# Side-chain changes in a minibinder against a carrier domain-containing protein

The starting design is a 76-residue helical minibinder that rests its first and fourth helices against a largely helical face of its target, a carrier domain-containing protein. Every structure and binding outcome here comes from computation rather than experiment.

Target sequence: MSVDTTTSAGSDGAPDSLGTDADAEALVAVFRRVLENPAAGVDSDFFLLGGDSLIATRVLSAIARGHGVELSFEDFLLAPTPRGLAGKIAAAR

Starting design: NRRKRFIKIIMRAYYRSGTRRSRRIARRMAYVFLSREEAEELLAELEREAEEAEEPIEIPEEDMDWIEEFIDRAAQ

Structure prediction before any mutation:
Amino acid sequence: MSVDTTTSAGSDGAPDSLGTDADAEALVAVFRRVLENPAAGVDSDFFLLGGDSLIATRVLSAIARGHGVELSFEDFLLAPTPRGLAGKIAAAR
Amino acid sequence: NRRKRFIKIIMRAYYRSGTRRSRRIARRMAYVFLSREEAEELLAELEREAEEAEEPIEIPEEDMDWIEEFIDRAAQ
Repeated sequence: MSVDTTTSAGSDGAPDSLGTDADAEALVAVFRRVLENPAAGVDSDFFLLGGDSLIATRVLSAIARGHGVELSFEDFLLAPTPRGLAGKIAAAR
Repeated sequence: NRRKRFIKIIMRAYYRSGTRRSRRIARRMAYVFLSREEAEELLAELEREAEEAEEPIEIPEEDMDWIEEFIDRAAQ
């Protein structure tokens, strides 16, 4: 009962991004909620799904409350996807 | 400028919300993020637009808390 035969490199984090994956999944839920769009996924572009600057502040607000990280508007504009924002969160920690 | 357009949309929403708090936030954003001349021009435009607006925008209190702290940090 073990799927953990890959013991040597598993803790380096290079192919294993469990924290970032969890953050990205949480941000998918945030995107779906604020955009009212259940089709939003981990690589969905916030603005292509109809997001605007006001709604983007709601995402940044949620990130501050849920992840304790205060990203800038520039951070958001450079990476307007759940995956990209998860990377920004990881970098800011 | 994309950043200026981004900020301008937020300011419009806050000004249209119509509360004392939301309008104060919009004014602070103008003077923190724009030149004085740009801020005064934009606020005059928003004031005229608000007189015509019939659909106030509701903004959650927690979002206003966040944006105020963001402005405070940018103003330092």

On binder helix 1, F6 nestles among target F47, S53, A56, F73 and L77, with I10 alongside, while A13 and Y14 cover target L54. Helix 4 lays W66 against target T57, L60, S61 and F73, and its charged residues face target R58, R65 and E70. Each variant is made from, and compared with, the best design so far, called the parent.

## 1. R3N

Problem: What is R3N likely to do to binding?

Solution: Likely diminish it. In the parent, R3 on helix 1 forms a salt bridge with target E74. Asparagine is shorter and uncharged, so it probably gives up that pairing for nothing in return, though the variant cannot be placed reliably on the target.

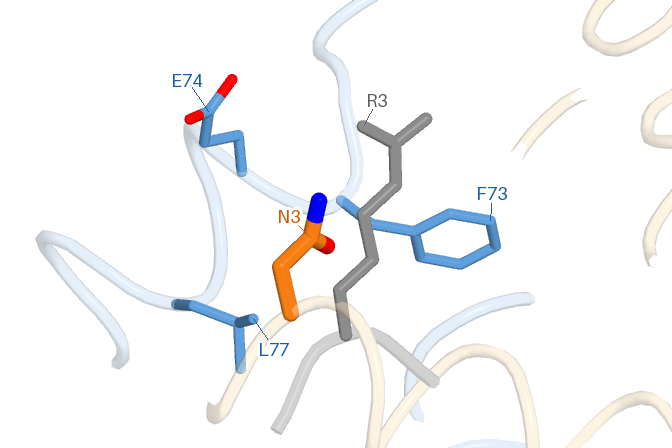
R3N, with the old side chain in gray, the new one in orange, and target F73, E74 and L77 in blue. These views use one predicted model apiece and draw its polar contacts as dashes; the text counts only contacts that most of the models share.

## 2. R3L

Problem: What happens to affinity when R3L is introduced?

Solution: Predicted affinity rises. Leucine trades the salt bridge with target E74 for contact with the ring of target F73, and binder W66 gains a hydrogen bond to target E70. Nonpolar packing seems worth more here than an ion pair. This variant becomes the parent.

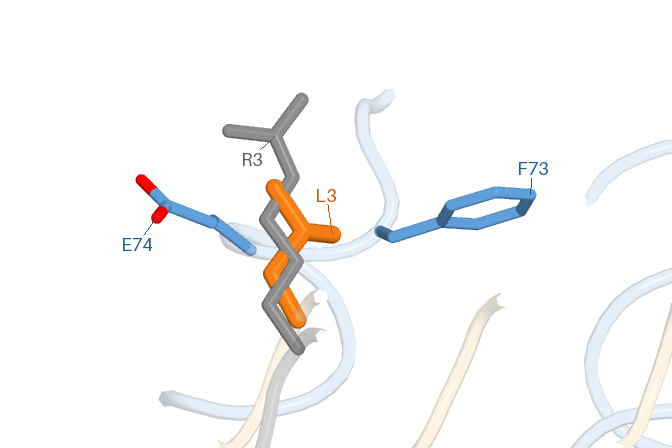
R3L beside target F73 and E74.

## 3. L3Q

Problem: For binding, is L3Q an upgrade or a downgrade?

Solution: A predicted downgrade. Glutamine loses leucine's hold on target F73 and finds no lasting partner, while binder F70 loses contact with target S72. As with asparagine, a polar amide appears ill suited to this spot, and L3 stays.

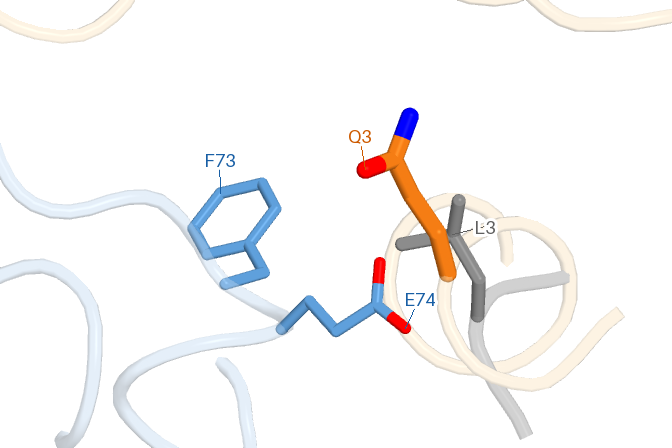
L3Q beside target F73 and E74.

## 4. E62K

Problem: What is E62K likely to do to binding?

Solution: Likely diminish it greatly. E62 on helix 4 only grazes target S61 and R65, yet the lysine variant has no dependable bound arrangement. A positive charge may be repelled by this arginine-bearing part of the target.

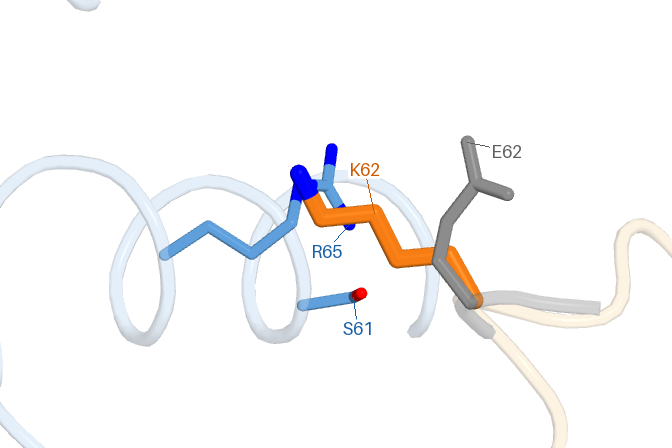
E62K overlaid on the parent's pose, near target S61 and R65.

## 5. I10F

Problem: How does affinity respond to I10F?

Solution: Predicted affinity falls sharply. I10 on helix 1 fits against target S53, T57 and F73, and with phenylalanine no convincing complex emerges. Both side chains are hydrophobic, so the ring's bulk or shape is the probable obstacle.

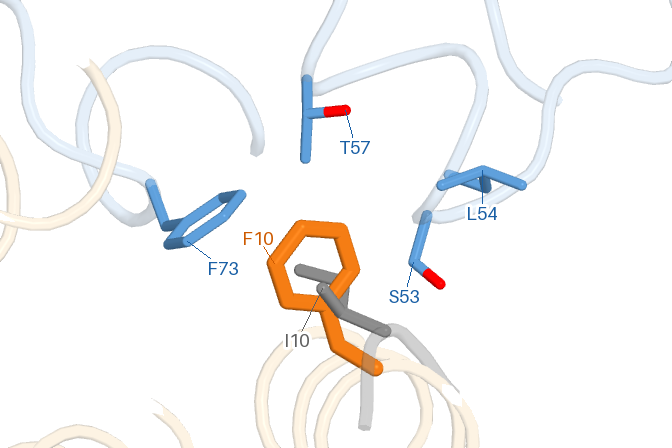
I10F among target S53, L54, T57 and F73.

## 6. P60E

Problem: Is P60E an upgrade or a downgrade?

Solution: Neither; the prediction is a sideways move. P60, in a binder loop, brushes target R58, and glutamate makes no stable contact despite its complementary charge. Binder E62 gains a salt bridge with target R65, but with no net benefit the parent stays.

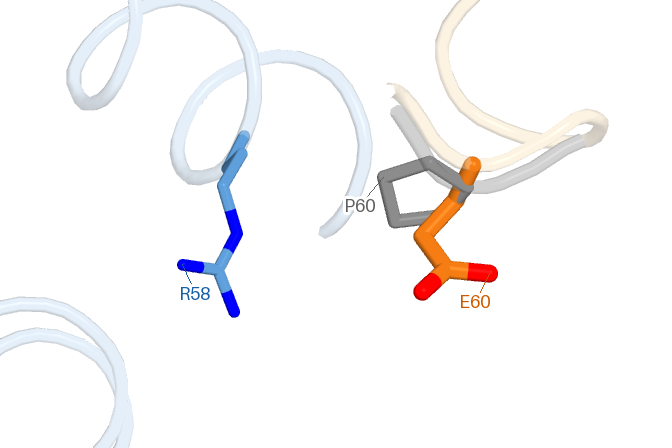
P60E near target R58.

## 7. I10L and A13K

Problem: What are I10L and A13K together likely to do to binding?

Solution: Likely diminish it severely. In the parent, I10 meets target S53, T57 and F73, and A13 sits against target L54; the variant's placement is uncertain. Leucine branches differently from isoleucine, and lysine brings bulk and charge to a nonpolar contact, so either or both could be responsible.

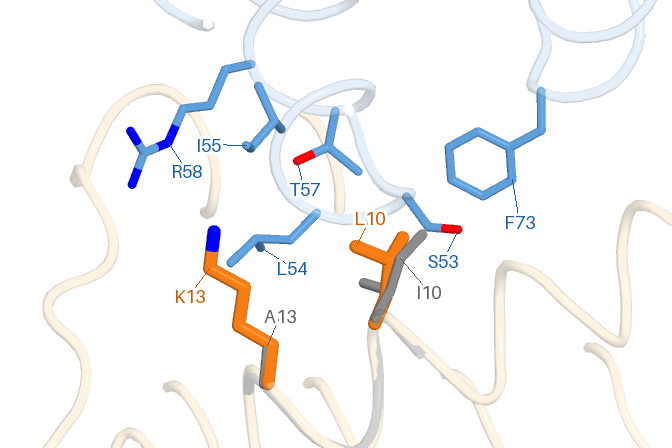
I10L and A13K overlaid on the parent's pose, near target S53, L54, T57 and F73.

## 8. D63M

Problem: What happens to affinity with D63M?

Solution: Computed affinity drops steeply. D63 on helix 4 forms salt bridges with target R58 and R65 and a hydrogen bond to target S61. Methionine lacks the carboxylate for this network, which may explain why no reliable binding position is found.

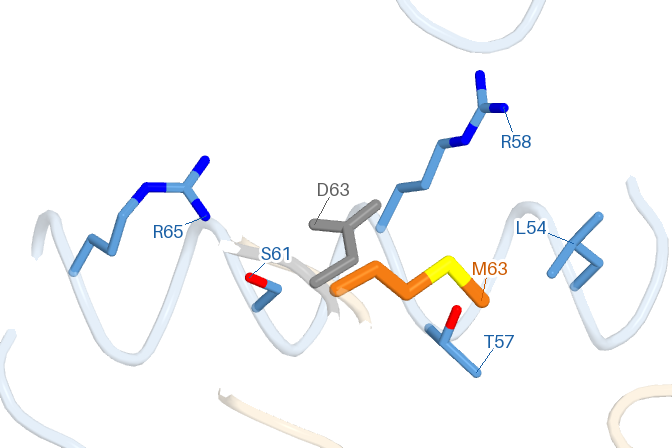
D63M overlaid on the parent's pose, near target R58, S61 and R65.

## 9. Y14Q

Problem: Is Y14Q an upgrade or a downgrade?

Solution: A large predicted downgrade. Y14 on helix 1 leans on target L54, whereas the glutamine variant yields no trustworthy complex. A flexible amide probably cannot cover the leucine as a broad aromatic ring does.

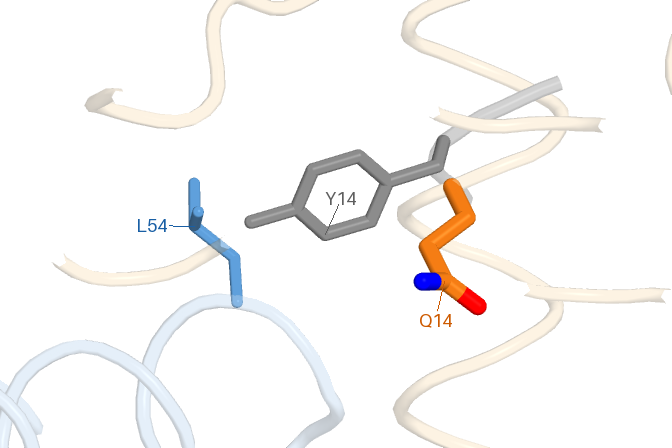
Y14Q beside target L54.

## 10. R73E

Problem: What is R73E likely to do to binding?

Solution: Likely diminish it. Binder R73 on helix 4 lies against E70 in a target loop and forms a salt bridge with it. Glutamate puts like charges side by side, and binder W66 also loses its hydrogen bond to target E70. Repulsion is the plausible cause.

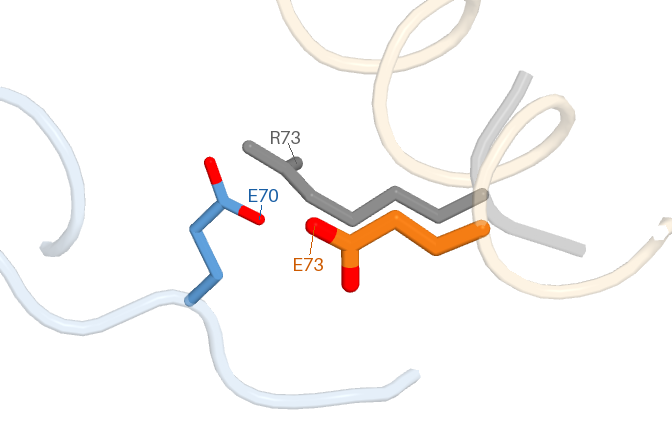
R73E beside target E70.

## 11. F70Q

Problem: What happens to affinity when F70Q is introduced?

Solution: Predicted affinity rises. Binder F70 on helix 4 rests on target S72 and F73; glutamine instead hydrogen-bonds to target E70. Binder F33 and I67 gain contact with target F73, although binder R73 loses its salt bridge. A hydrogen-bond donor may suit the acidic loop while other residues cover the target's ring. F70Q is carried forward.

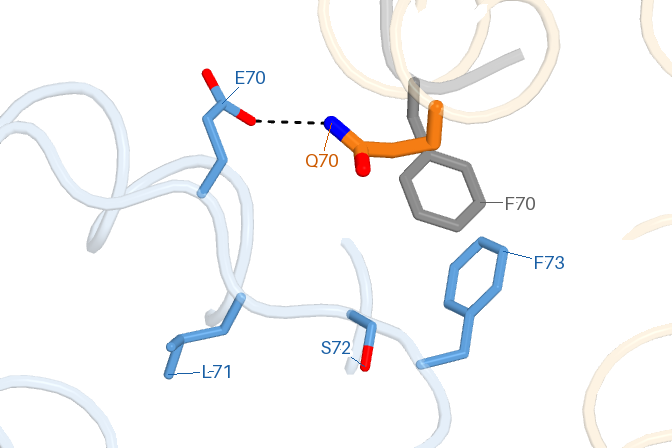
F70Q near target E70, L71, S72 and F73.

## 12. E69R

Problem: For binding, is E69R an upgrade or a downgrade?

Solution: A large predicted upgrade. E69 on helix 4 holds a negative charge close to target E70, and arginine replaces that mismatch with a salt bridge. Turning repulsion into attraction apparently far outweighs a lost hydrogen bond from binder R2 to the backbone of target L77. This is the new parent.

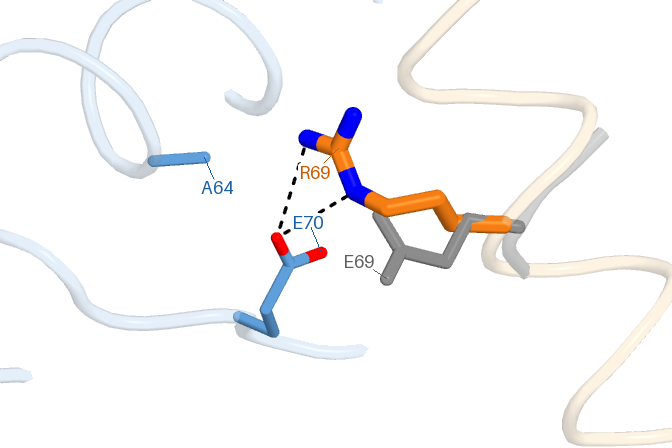
E69R near target A64 and E70.

## 13. F6D and R69A

Problem: What are F6D and R69A likely to do to binding?

Solution: Likely diminish it greatly. Aspartate at position 6 hydrogen-bonds to target S53 and still touches F73, but gives up the ring's contacts with target F47, A56 and L77. Alanine at 69 drops the salt bridge to target E70. Binder L3 also slips off target L77, and binder I7 and F33 off target F73. Both changes plausibly hurt, but their shares cannot be separated.

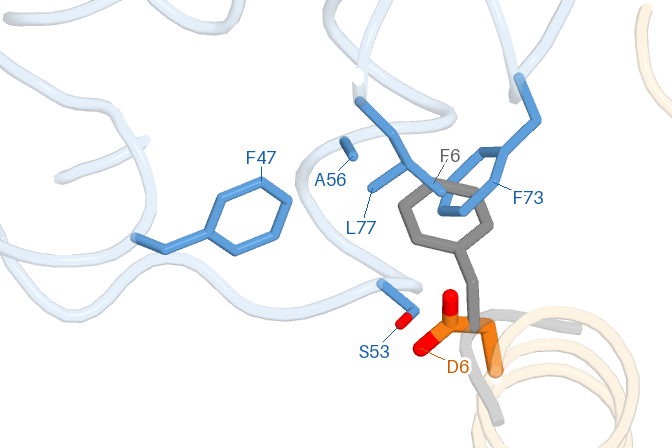
F6D among target F47, S53, A56, F73 and L77.

## 14. I7L and I9G

Problem: How does affinity respond to I7L with I9G?

Solution: Modelled affinity rises. On helix 1, leucine keeps position 7 against target F73, while glycine leaves position 9 only skimming target S53. Binder I10 gains a backbone hydrogen bond to target S53, binder I59 reaches target L54, and binder Q70 meets target F73. The helix may settle more snugly, though neither change can be credited alone. Both enter the parent.

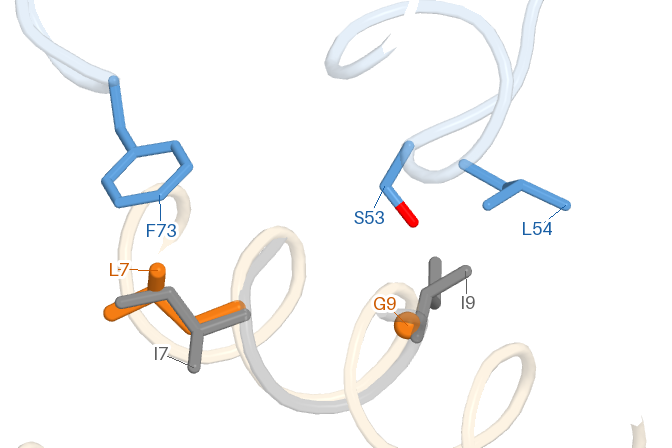
I7L and I9G near target S53, L54 and F73.

## 15. R2K

Problem: Is R2K an upgrade or a downgrade?

Solution: Neither; predicted binding is about the same. R2, at the start of helix 1, lies against target L77, which lysine scarcely reaches, and binder W66 loses contact with target T57. These losses seem to cost little. The parent keeps R2.

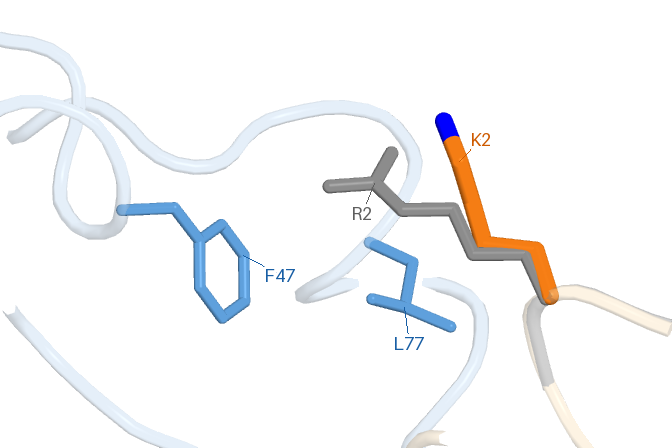
R2K near target F47 and L77.

## 16. D63Y

Problem: What is D63Y likely to do to binding?

Solution: Likely diminish it. Tyrosine presses against target R58 and S61 but loses aspartate's salt bridges and hydrogen bond, and binder E62 parts from target R65. Together with D63M, this suggests that bulk cannot replace negative charge here.

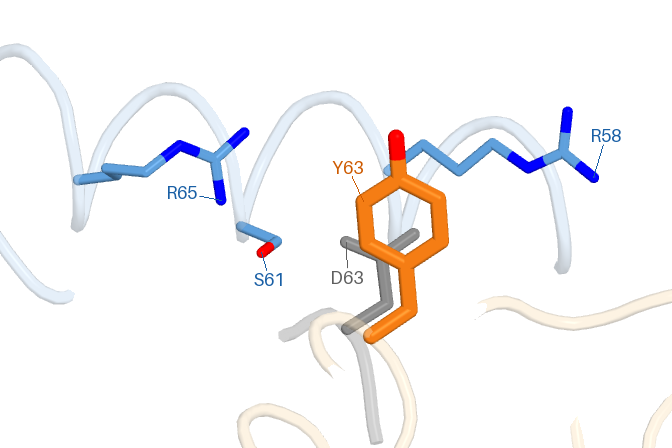
D63Y near target R58, S61 and R65.

## 17. G9R

Problem: What happens to affinity with G9R?

Solution: Predicted affinity holds steady. Arginine, like glycine, makes only glancing contact with target S53. Binder I10 loses its backbone hydrogen bond to that serine, and binder W66 its contact with target T57, without evident cost. Position 9 seems tolerant of size, and G9 stays.

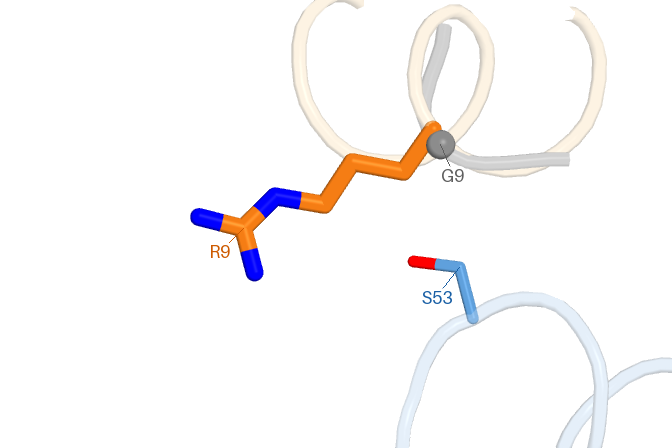
G9R beside target S53.

## 18. R2M and W66Y

Problem: Is R2M with W66Y an upgrade or a downgrade?

Solution: Neither; a sideways move is predicted. Methionine preserves the contact with target L77. Tyrosine keeps tryptophan's contacts with target L60 and S61, loses T57 and F73, and hydrogen-bonds to the backbone of target L71 instead of to E70. New contacts from binder E62, I67 and R69, to target S61, T57 and E70 respectively, may compensate. Neither change is kept.

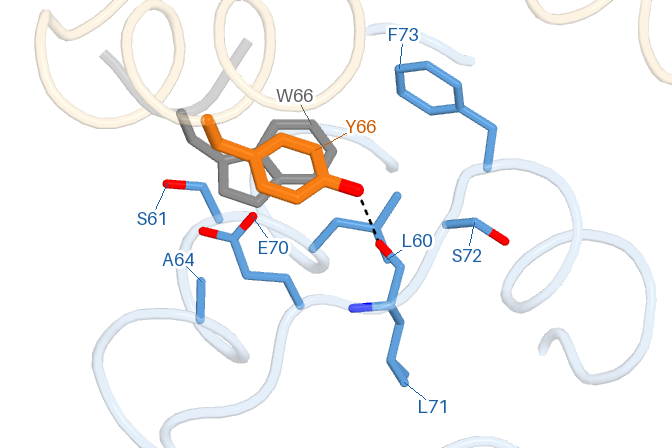
W66Y near target L60, S61, E70, L71 and F73.

## 19. I10T and E62L

Problem: What are I10T and E62L likely to do to binding?

Solution: Likely diminish it greatly. Threonine adds a hydrogen bond to target S53 but loses isoleucine's packing against target S53, T57 and F73. Leucine at 62 leaves target R65 and only brushes L54. Binder Y14 and D63 also lose their packing against target L54 and R58, respectively. Lost nonpolar surface and lost charge could both contribute.

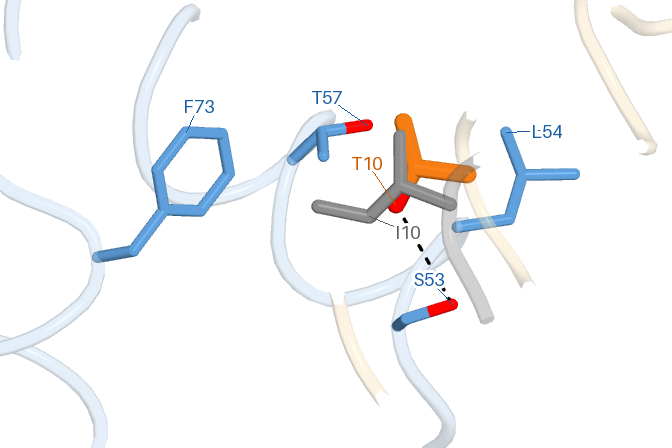
I10T among target S53, L54, T57 and F73.

## What this target wants from a binder

The best design overall is variant 14, which carries R3L, I7L, I9G, E69R and F70Q. Its interface is modelled with confidence, and it is predicted to bind far better than the start.

Final design: NRLKRFLKGIMRAYYRSGTRRSRRIARRMAYVFLSREEAEELLAELEREAEEAEEPIEIPEEDMDWIERQIDRAAQ

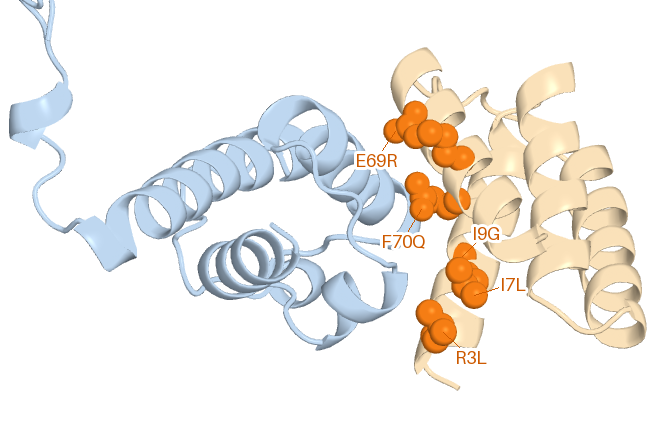
The final complex, with the target in pale blue, the binder in pale orange, and side chains that differ from the start as orange spheres.

On helix 1, the predictions favor a well-fitted hydrophobic face: leucine at 3 against target F73 and L77, isoleucine at 10 against target T57 and F73, and tyrosine at 14 over target L54. Binder F6, L7 and A13 fit this pattern, although they are changed only in pairs with other positions.

On helix 4, they favor complementary charge around an aromatic residue at 66. Acidic residues at 62 and 63 suit the patch around target R58 and R65, while arginines at 69 and 73 and glutamine at 70 suit target E70. Binder positions 2, 9 and 60 appear more permissive.

The predictions argue against polar amides at 3 or 14, a bulky ring at 10, a positive charge at 62, losing the carboxylate at 63, and acidic side chains facing target E70.